Designing a minibinder for a DUF2383 domain-containing protein

The target is a DUF2383 domain-containing protein from Paracoccaceae.

Target sequence: MPLRRALVALLIEFETSLEEMENMQARSPTPLLYSVLVRRRRAAMTLRSRLSRKDRPRRRSQFSGPSGVQHLLAREAELLRLFDVALAESRVEPELAPLLRSLRAEVEQARITLRQISA

Starting binder sequence: HEDDEEEIARLMELLEELIEEYRNSPDSELSRMLFREIMQLFMAIAKELEAMYEEAAEAGDEEEAEEADERFDEFMEFVAEFVEEAERRLN

A model of the two together, with the target as the first chain:
Amino acid sequence: MPLRRALVALLIEFETSLEEMENMQARSPTPLLYSVLVRRRRAAMTLRSRLSRKDRPRRRSQFSGPSGVQHLLAREAELLRLFDVALAESRVEPELAPLLRSLRAEVEQARITLRQISA
Amino acid sequence: HEDDEEEIARLMELLEELIEEYRNSPDSELSRMLFREIMQLFMAIAKELEAMYEEAAEAGDEEEAEEADERFDEFMEFVAEFVEEAERRLN
Repeated sequence: MPLRRALVALLIEFETSLEEMENMQARSPTPLLYSVLVRRRRAAMTLRSRLSRKDRPRRRSQFSGPSGVQHLLAREAELLRLFDVALAESRVEPELAPLLRSLRAEVEQARITLRQISA
Repeated sequence: HEDDEEEIARLMELLEELIEEYRNSPDSELSRMLFREIMQLFMAIAKELEAMYEEAAEAGDEEEAEEADERFDEFMEFVAEFVEEAERRLN
């Protein structure tokens, strides 16, 4: 099912982003990154609870490098694209669209905050 | 202990003192040291507020969890505003 595939891809990328943020926060704690991290943890739990009958999350290798925040920003852009795909497919399950739009809005806010950190 | 509110109040009092000192500081070296201490205090307060949310959510107290979440968001808005203020002072 295209919707299920889109949601699985979204969840995998969401949890990969979460792992990368946790690693960056552990190495260099900052309050603005912490706020993004807290919100992302809650969002991932919410999304996972709606898809709990699905595949286990894929674990990603940690990358180290001087462009950590820029890497996070690139991943947020990919998340927005995956949300748009999932929203386009959500016609078959219309109750899901409000959740997807809400989580997408949180990703947009996270991008704003991450850009502030990189400035 | 259930003194999360006491700890937050203590941390907020210290934060207010450091921010006042930062704003009144004429020396850029002292200002940078104060800024770093303020950032550490922001982290401590943010962690306490998140802990309050987690406790309420675990207990199933939806109203208390929502209130804690709102406090966290309001605090982080203040943090973002302070960071912008600090960036303006560098110019």

All structures and binding effects described here are computed, and none has been measured.

Candidate 1. What does D69N, in the binder's third helix, do to the starting design?

Prediction: The replacement is strongly disfavored by the calculation. Binder Asp69 forms salt bridges with target Arg39 and Arg42, and with Asn69 no reliable bound structure emerges. Asparagine is similar in size but neutral, so the lost charge is the likely cause. The starting design remains the template, the best design so far, which changes only when a candidate improves on it.

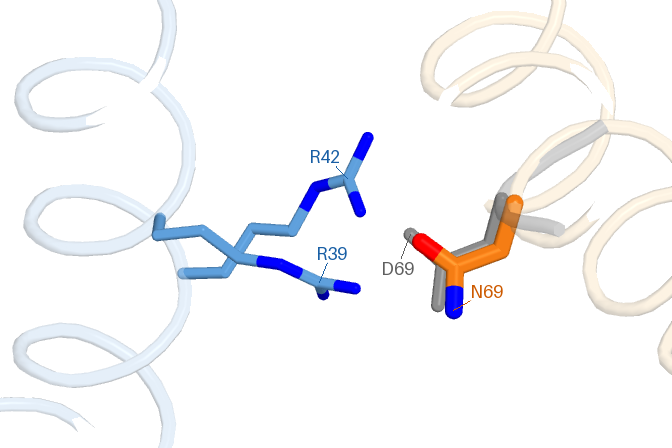
D69N beside target Arg39 and Arg42, with the old side chain in gray, the new one in orange and target residues in blue. Only one of the repeated predictions is pictured each time, with dashes for its possible hydrogen bonds; a bond that most other predictions lack is treated as absent in the text.

Candidate 2. How does E87Q, near the end of the third helix, fare?

Prediction: Predicted affinity rises. Binder Glu87 only grazes target Gln116, whereas Gln87 hydrogen-bonds to its backbone. An amide can donate a hydrogen bond where a carboxylate cannot, which may explain the gain. E87Q joins the template.

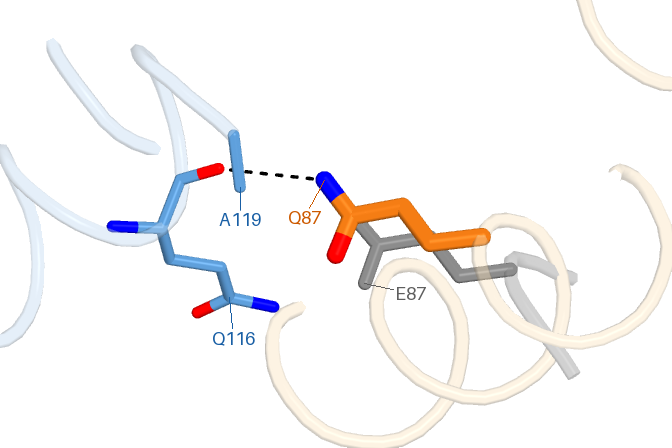
E87Q with target Gln116 and Ala119.

Candidate 3. What follows from F42M in the second helix?

Prediction: It is predicted to be harmless, but brings no gain and is not kept. Binder Met42 rests against target Pro31 as Phe42 does, and binder Met43 picks up target Pro29. An aromatic ring seems unnecessary for this nonpolar contact.

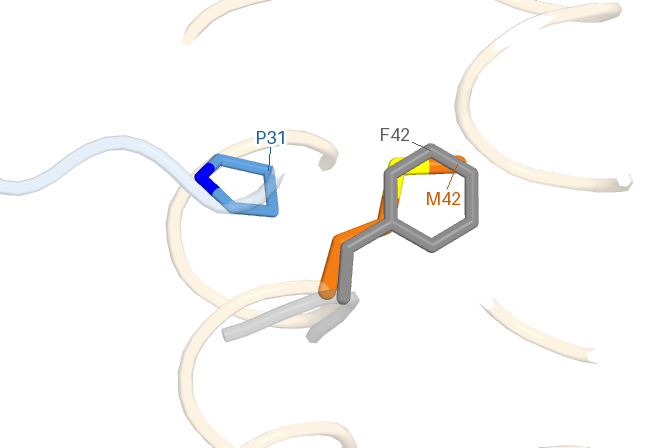
F42M with target Pro31.

Candidate 4. What is the effect of F42V+F72Y+V79L+A80N?

Prediction: Predicted affinity falls sharply. In the template, binder Phe42 meets target Pro31, binder Phe72 lies against target Tyr34, Ser35 and Val38, binder Val79 touches target Pro31 and Leu32, and the backbone of binder Ala80 hydrogen-bonds to target Gln116. The candidate cannot be placed with confidence. Resizing these side chains may spoil the fit, but no one replacement can be blamed.

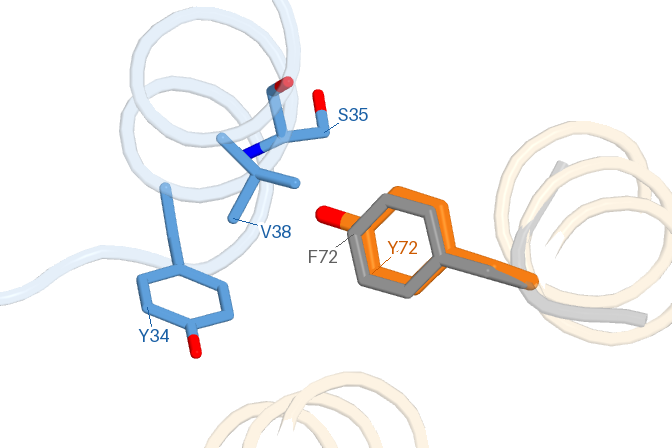
F72Y with target Tyr34, Ser35 and Val38.

Candidate 5. What is the effect of M33G+A46L+E55S+E84A?

Prediction: The set is predicted to be helpful. Binder Ala46, in the second helix, reaches only target Tyr34, while Leu46 also reaches Pro31. Binder positions 33 and 55 have no lasting target contact before or after, and position 84 still just brushes target Gln116. Elsewhere, binder Met76 loses target Pro31 and binder Val79 loses target Leu32. Fuller packing by leucine is a plausible source of the gain, though it is not tested alone. All four replacements enter the template.

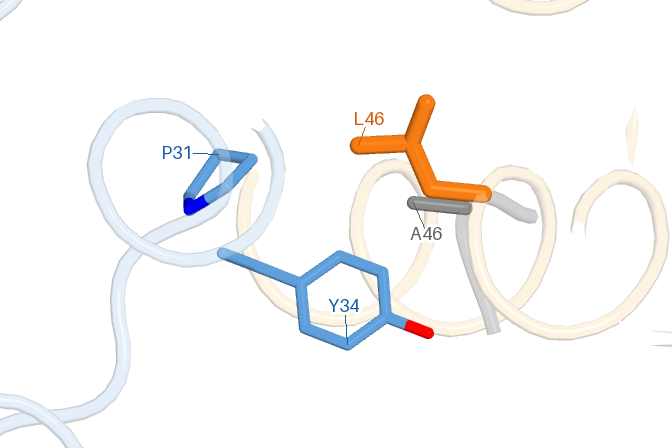
A46L with target Pro31 and Tyr34.

Candidate 6. How does L46M+E50D+F72M+Q87I compare with the template?

Prediction: It is predicted to be very harmful. The replaced binder residues all touch the target: Leu46, Glu50 and Phe72 together cover target Pro31, Tyr34, Ser35 and Val38, and binder Gln87 bonds to the backbone of target Gln116. An isoleucine side chain cannot make that bond, but the modelled complex is too uncertain to show which change matters.

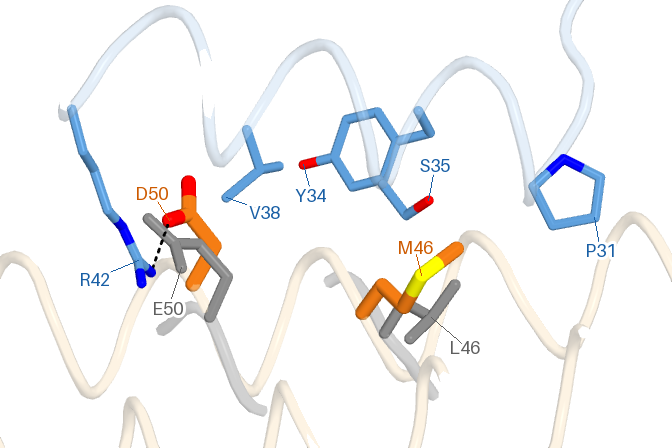
E50D and L46M with target Pro31, Tyr34, Ser35, Val38 and Arg42.

Candidate 7. What happens with M39Q in the second helix?

Prediction: Predicted affinity holds about level. Binder Gln39 lies against target Pro31 just as Met39 does, suggesting that a polar side chain of similar length can serve here. The template keeps methionine.

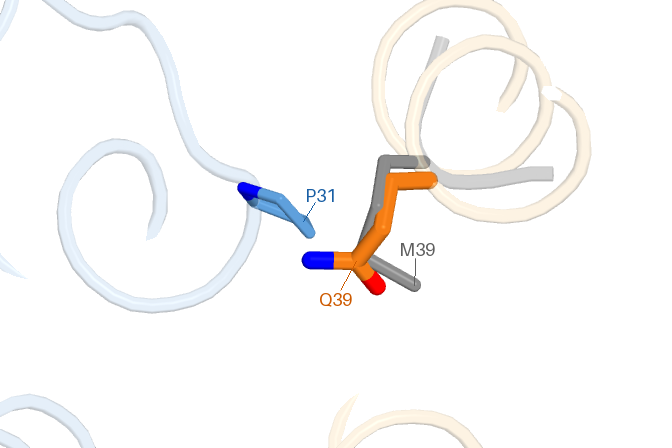
M39Q with target Pro31.

Candidate 8. How does Y53H+M76F+V79I+A80G fare?

Prediction: The calculation strongly disfavors it. In the template, binder Tyr53 leans on target Arg42, binder Met76 on target Leu32 and Ser35, and binder Val79 on target Pro31, while binder Ala80 makes its backbone bond to target Gln116. The candidate has no dependable placement. Crowding at binder positions 76 and 79, a smaller ring at 53 or a helix loosened by glycine could each contribute.

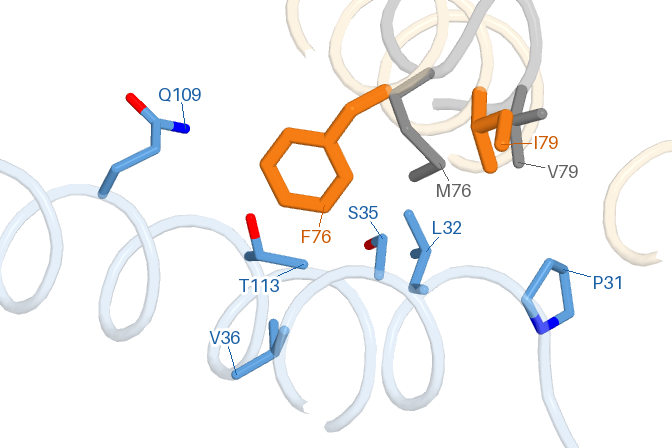
M76F and V79I with target Pro31, Leu32, Ser35, Val36, Gln109 and Thr113.

Candidate 9. What does K47R+E50D+V83D+Q87I do?

Prediction: Predicted affinity falls steeply. Binder Arg47 retains little of the contact that Lys47 has with target Tyr34. Binder Val83 sits against target Leu32 and Gln116, but its charged replacement only skims Leu32, and binder Ile87 gives up the hydrogen bond to target Gln116. Binder Asp50 keeps target Val38 and adds a hydrogen bond to Tyr34 and a salt bridge to Arg42, yet the losses apparently outweigh these gains.

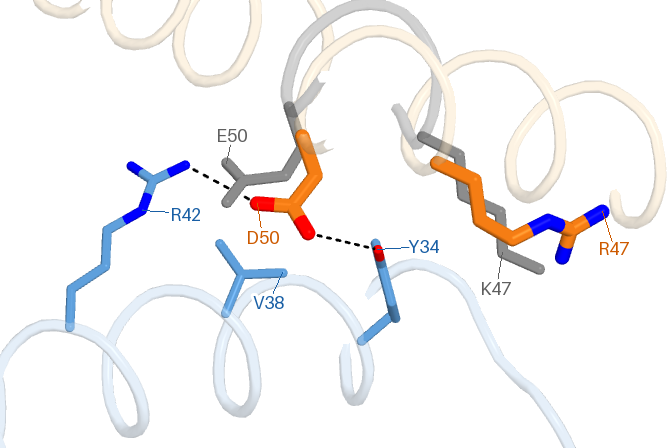
E50D and K47R with target Tyr34, Val38 and Arg42.

Candidate 10. What comes of M39W+D69Y+A80S+V83E?

Prediction: The combination is predicted to be very harmful. It removes the charge that pairs binder Asp69 with target Arg39 and Arg42, and adds one where binder Val83 meets target Leu32 and Gln116. It also enlarges binder Met39 beside target Pro31 and binder Ala80 beside target Gln116. No convincing complex results, and the effects cannot be separated.

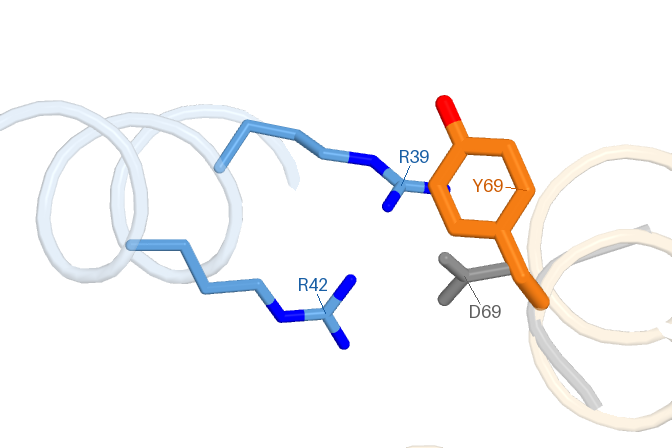
D69Y with target Arg39 and Arg42.

Candidate 11. How does the template respond to F42W+E50V+D69E+A84T?

Prediction: Predicted affinity falls a long way. Binder Phe42, Glu50 and Ala84 lie by target Pro31, Val38 and Gln116 respectively, and the new contacts cannot be modelled reliably. Binder Glu69 retains the charge that Asp69 offers the target arginines, so that charge alone is evidently not enough.

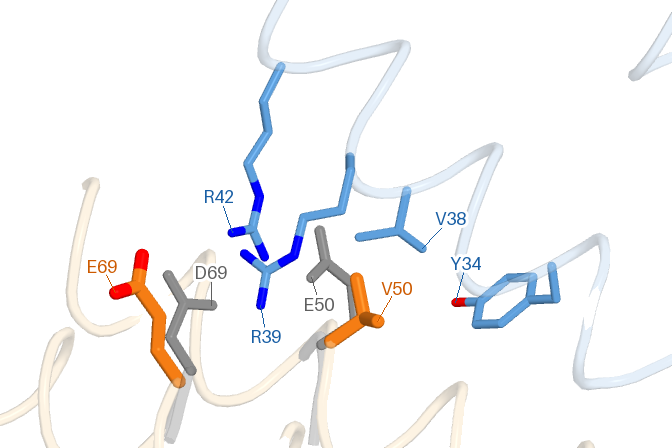
E50V and D69E with target Tyr34, Val38, Arg39 and Arg42.

Candidate 12. What happens with A80H in the third helix?

Prediction: It is favored by the calculation. Binder Ala80 bonds to target Gln116 only through the backbone. Binder His80 keeps that link, adds a further hydrogen bond to the same residue and settles against target Thr113. Its larger, polar ring seems to suit this polar patch. A80H is carried forward.

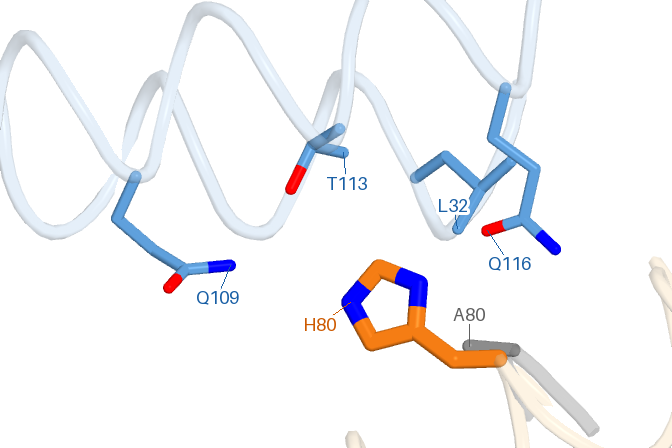
A80H with target Leu32, Gln109, Thr113 and Gln116.

Candidate 13. What does F42K do?

Prediction: It is predicted to be harmful. Binder Phe42 covers target Pro31, but Lys42 finds no stable partner, and the binder docks differently. Since methionine is tolerated here, the position appears to prefer a nonpolar side chain against the proline ring.

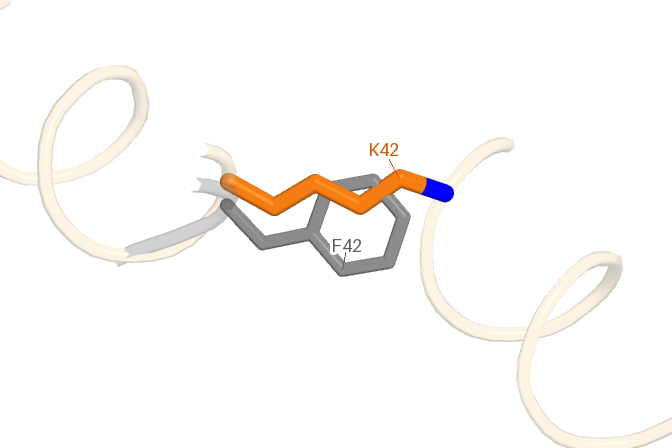
F42K in the binder.

Candidate 14. How does D73N, in the third helix, fare?

Prediction: Predicted affinity falls sharply. Binder Asp73 forms a salt bridge with target Arg39, while neutral Asn73 instead touches and hydrogen-bonds to target Arg42. The binder shifts: its Glu50 trades target Arg42 for Arg41, and target Gln116 loses the backbone bond from binder His80 and the contact with binder Val83. The original charge pair may help hold the binder in register.

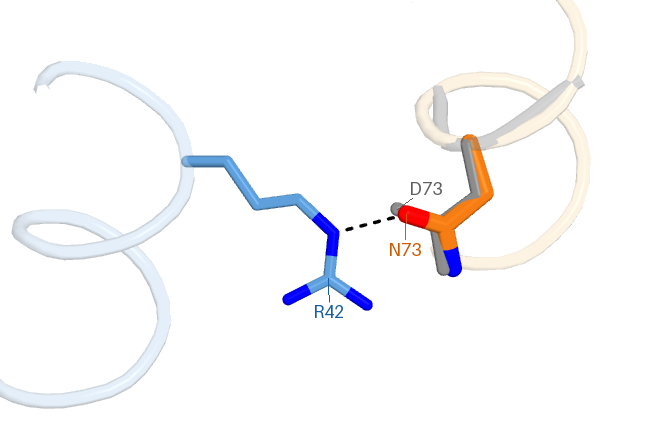
D73N with target Arg42.

Candidate 15. What does M39Q do now that the template carries His80?

Prediction: It is again predicted to be harmless. Binder Gln39 preserves methionine's contact with target Pro31. Binder His80 gains target Leu32 and binder Met43 loses target Tyr34, with no clear net effect, so the template stays as it is.

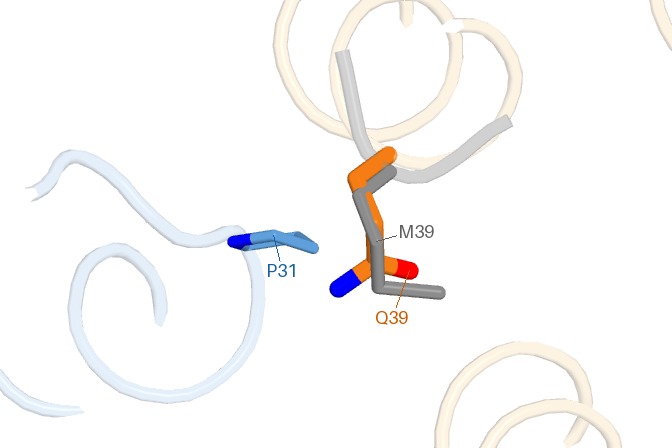
M39Q beside target Pro31.

Candidate 16. What follows from I19V in the first helix?

Prediction: Predicted affinity is essentially unchanged. Neither Ile19 nor Val19 in the binder engages the target steadily, which probably explains the tolerance, although binder Met76 loses touch with target Leu32. The replacement is not adopted.

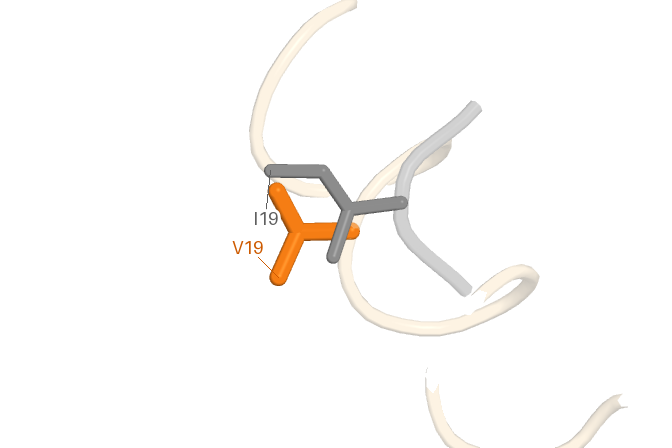
I19V in the binder.

Candidate 17. What is the effect of D73S?

Prediction: It is strongly disfavored by the calculation. Binder Ser73 hydrogen-bonds to target Arg42 in place of aspartate's salt bridge to target Arg39, and the binder sits differently. As with asparagine, a neutral hydrogen-bonding group seems a poor substitute for the charge.

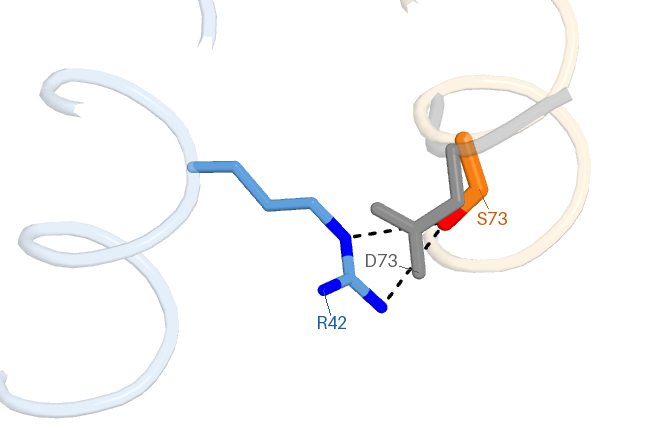
D73S with target Arg42.

Candidate 18. How does F42M+K47V+D69W+M76N compare with the template?

Prediction: Predicted affinity falls. Binder Trp69 lies across target Val38, Arg39 and Arg42 without aspartate's salt bridges. Binder Asn76 hydrogen-bonds to target Ser35 but lacks methionine's packing against Leu32 and Ser35. Binder Met42 and Val47 keep target Pro31 and Tyr34 respectively. Despite some new contacts elsewhere, binder Glu50 loses its salt bridge to target Arg42, and binder His80 loses target Thr113 and a hydrogen bond to Gln116. The drop is smaller than for D69N, perhaps because tryptophan's broad ring partly compensates, though the other replacements cloud the comparison.

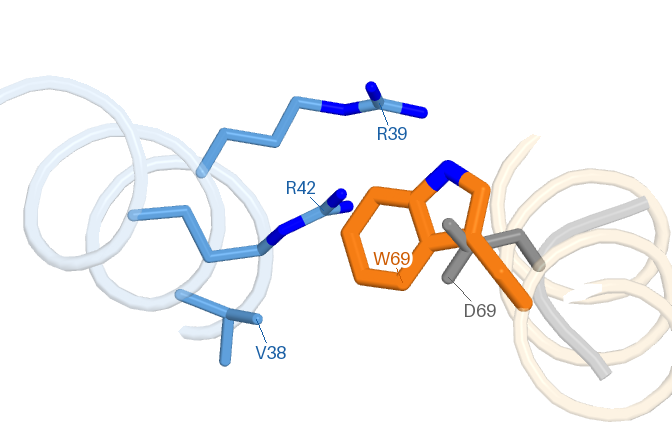
D69W with target Val38, Arg39 and Arg42.

Candidate 19. What happens with V79T in the third helix?

Prediction: It is predicted to be harmful. Binder Thr79 keeps valine's contact with target Pro31 and, along with binder His80, gains target Leu32, so the contacts do not explain the result. Placing a hydroxyl in a nonpolar patch may carry a cost.

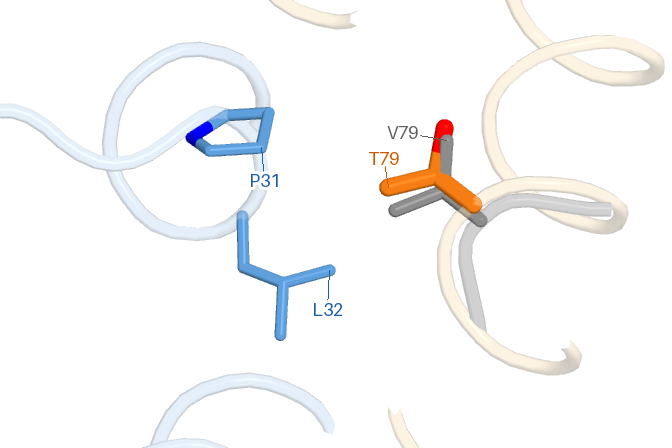
V79T with target Pro31 and Leu32.

The best design overall is candidate 12, which carries M33G+A46L+E55S+A80H+E84A+E87Q. Its predicted affinity is far above that of the starting design, and its interface is modelled with confidence.

Final binder sequence: HEDDEEEIARLMELLEELIEEYRNSPDSELSRGLFREIMQLFMAILKELEAMYESAAEAGDEEEAEEADERFDEFMEFVHEFVAEAQRRLN

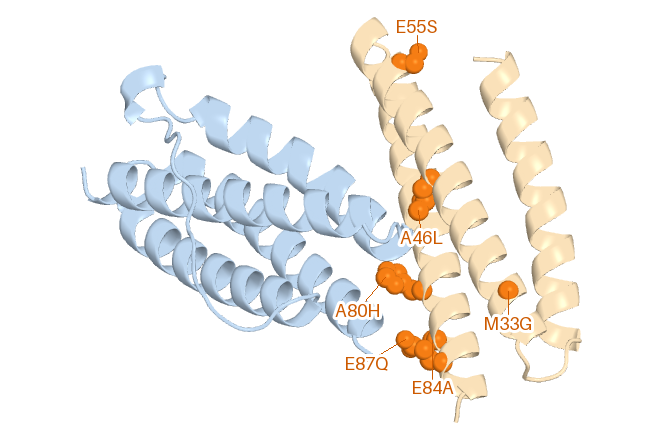
The final complex, with the target in pale blue, the binder in pale orange and side chains that differ from the start as orange spheres.

The predictions favor a binder that covers target Pro31, Leu32, Tyr34 and Val38 with largely nonpolar side chains, here binder Phe42, Met43, Leu46, Phe72, Met76, Val79 and Val83. Methionine is acceptable at binder position 42, as is glutamine at 39, but lysine at 42 and threonine at 79 are best avoided. Support for leucine at 46, and against an acid at 83, comes only from combined replacements.

Facing target Arg39 and Arg42, the calculation favors aspartate at binder positions 69 and 73, with binder Glu50 and Tyr53 alongside. Every single replacement tried that neutralizes either aspartate sharply lowers predicted affinity. Around target Thr113 and Gln116, the predictions favor polar side chains able to donate hydrogen bonds, namely histidine at binder position 80 and glutamine at 87.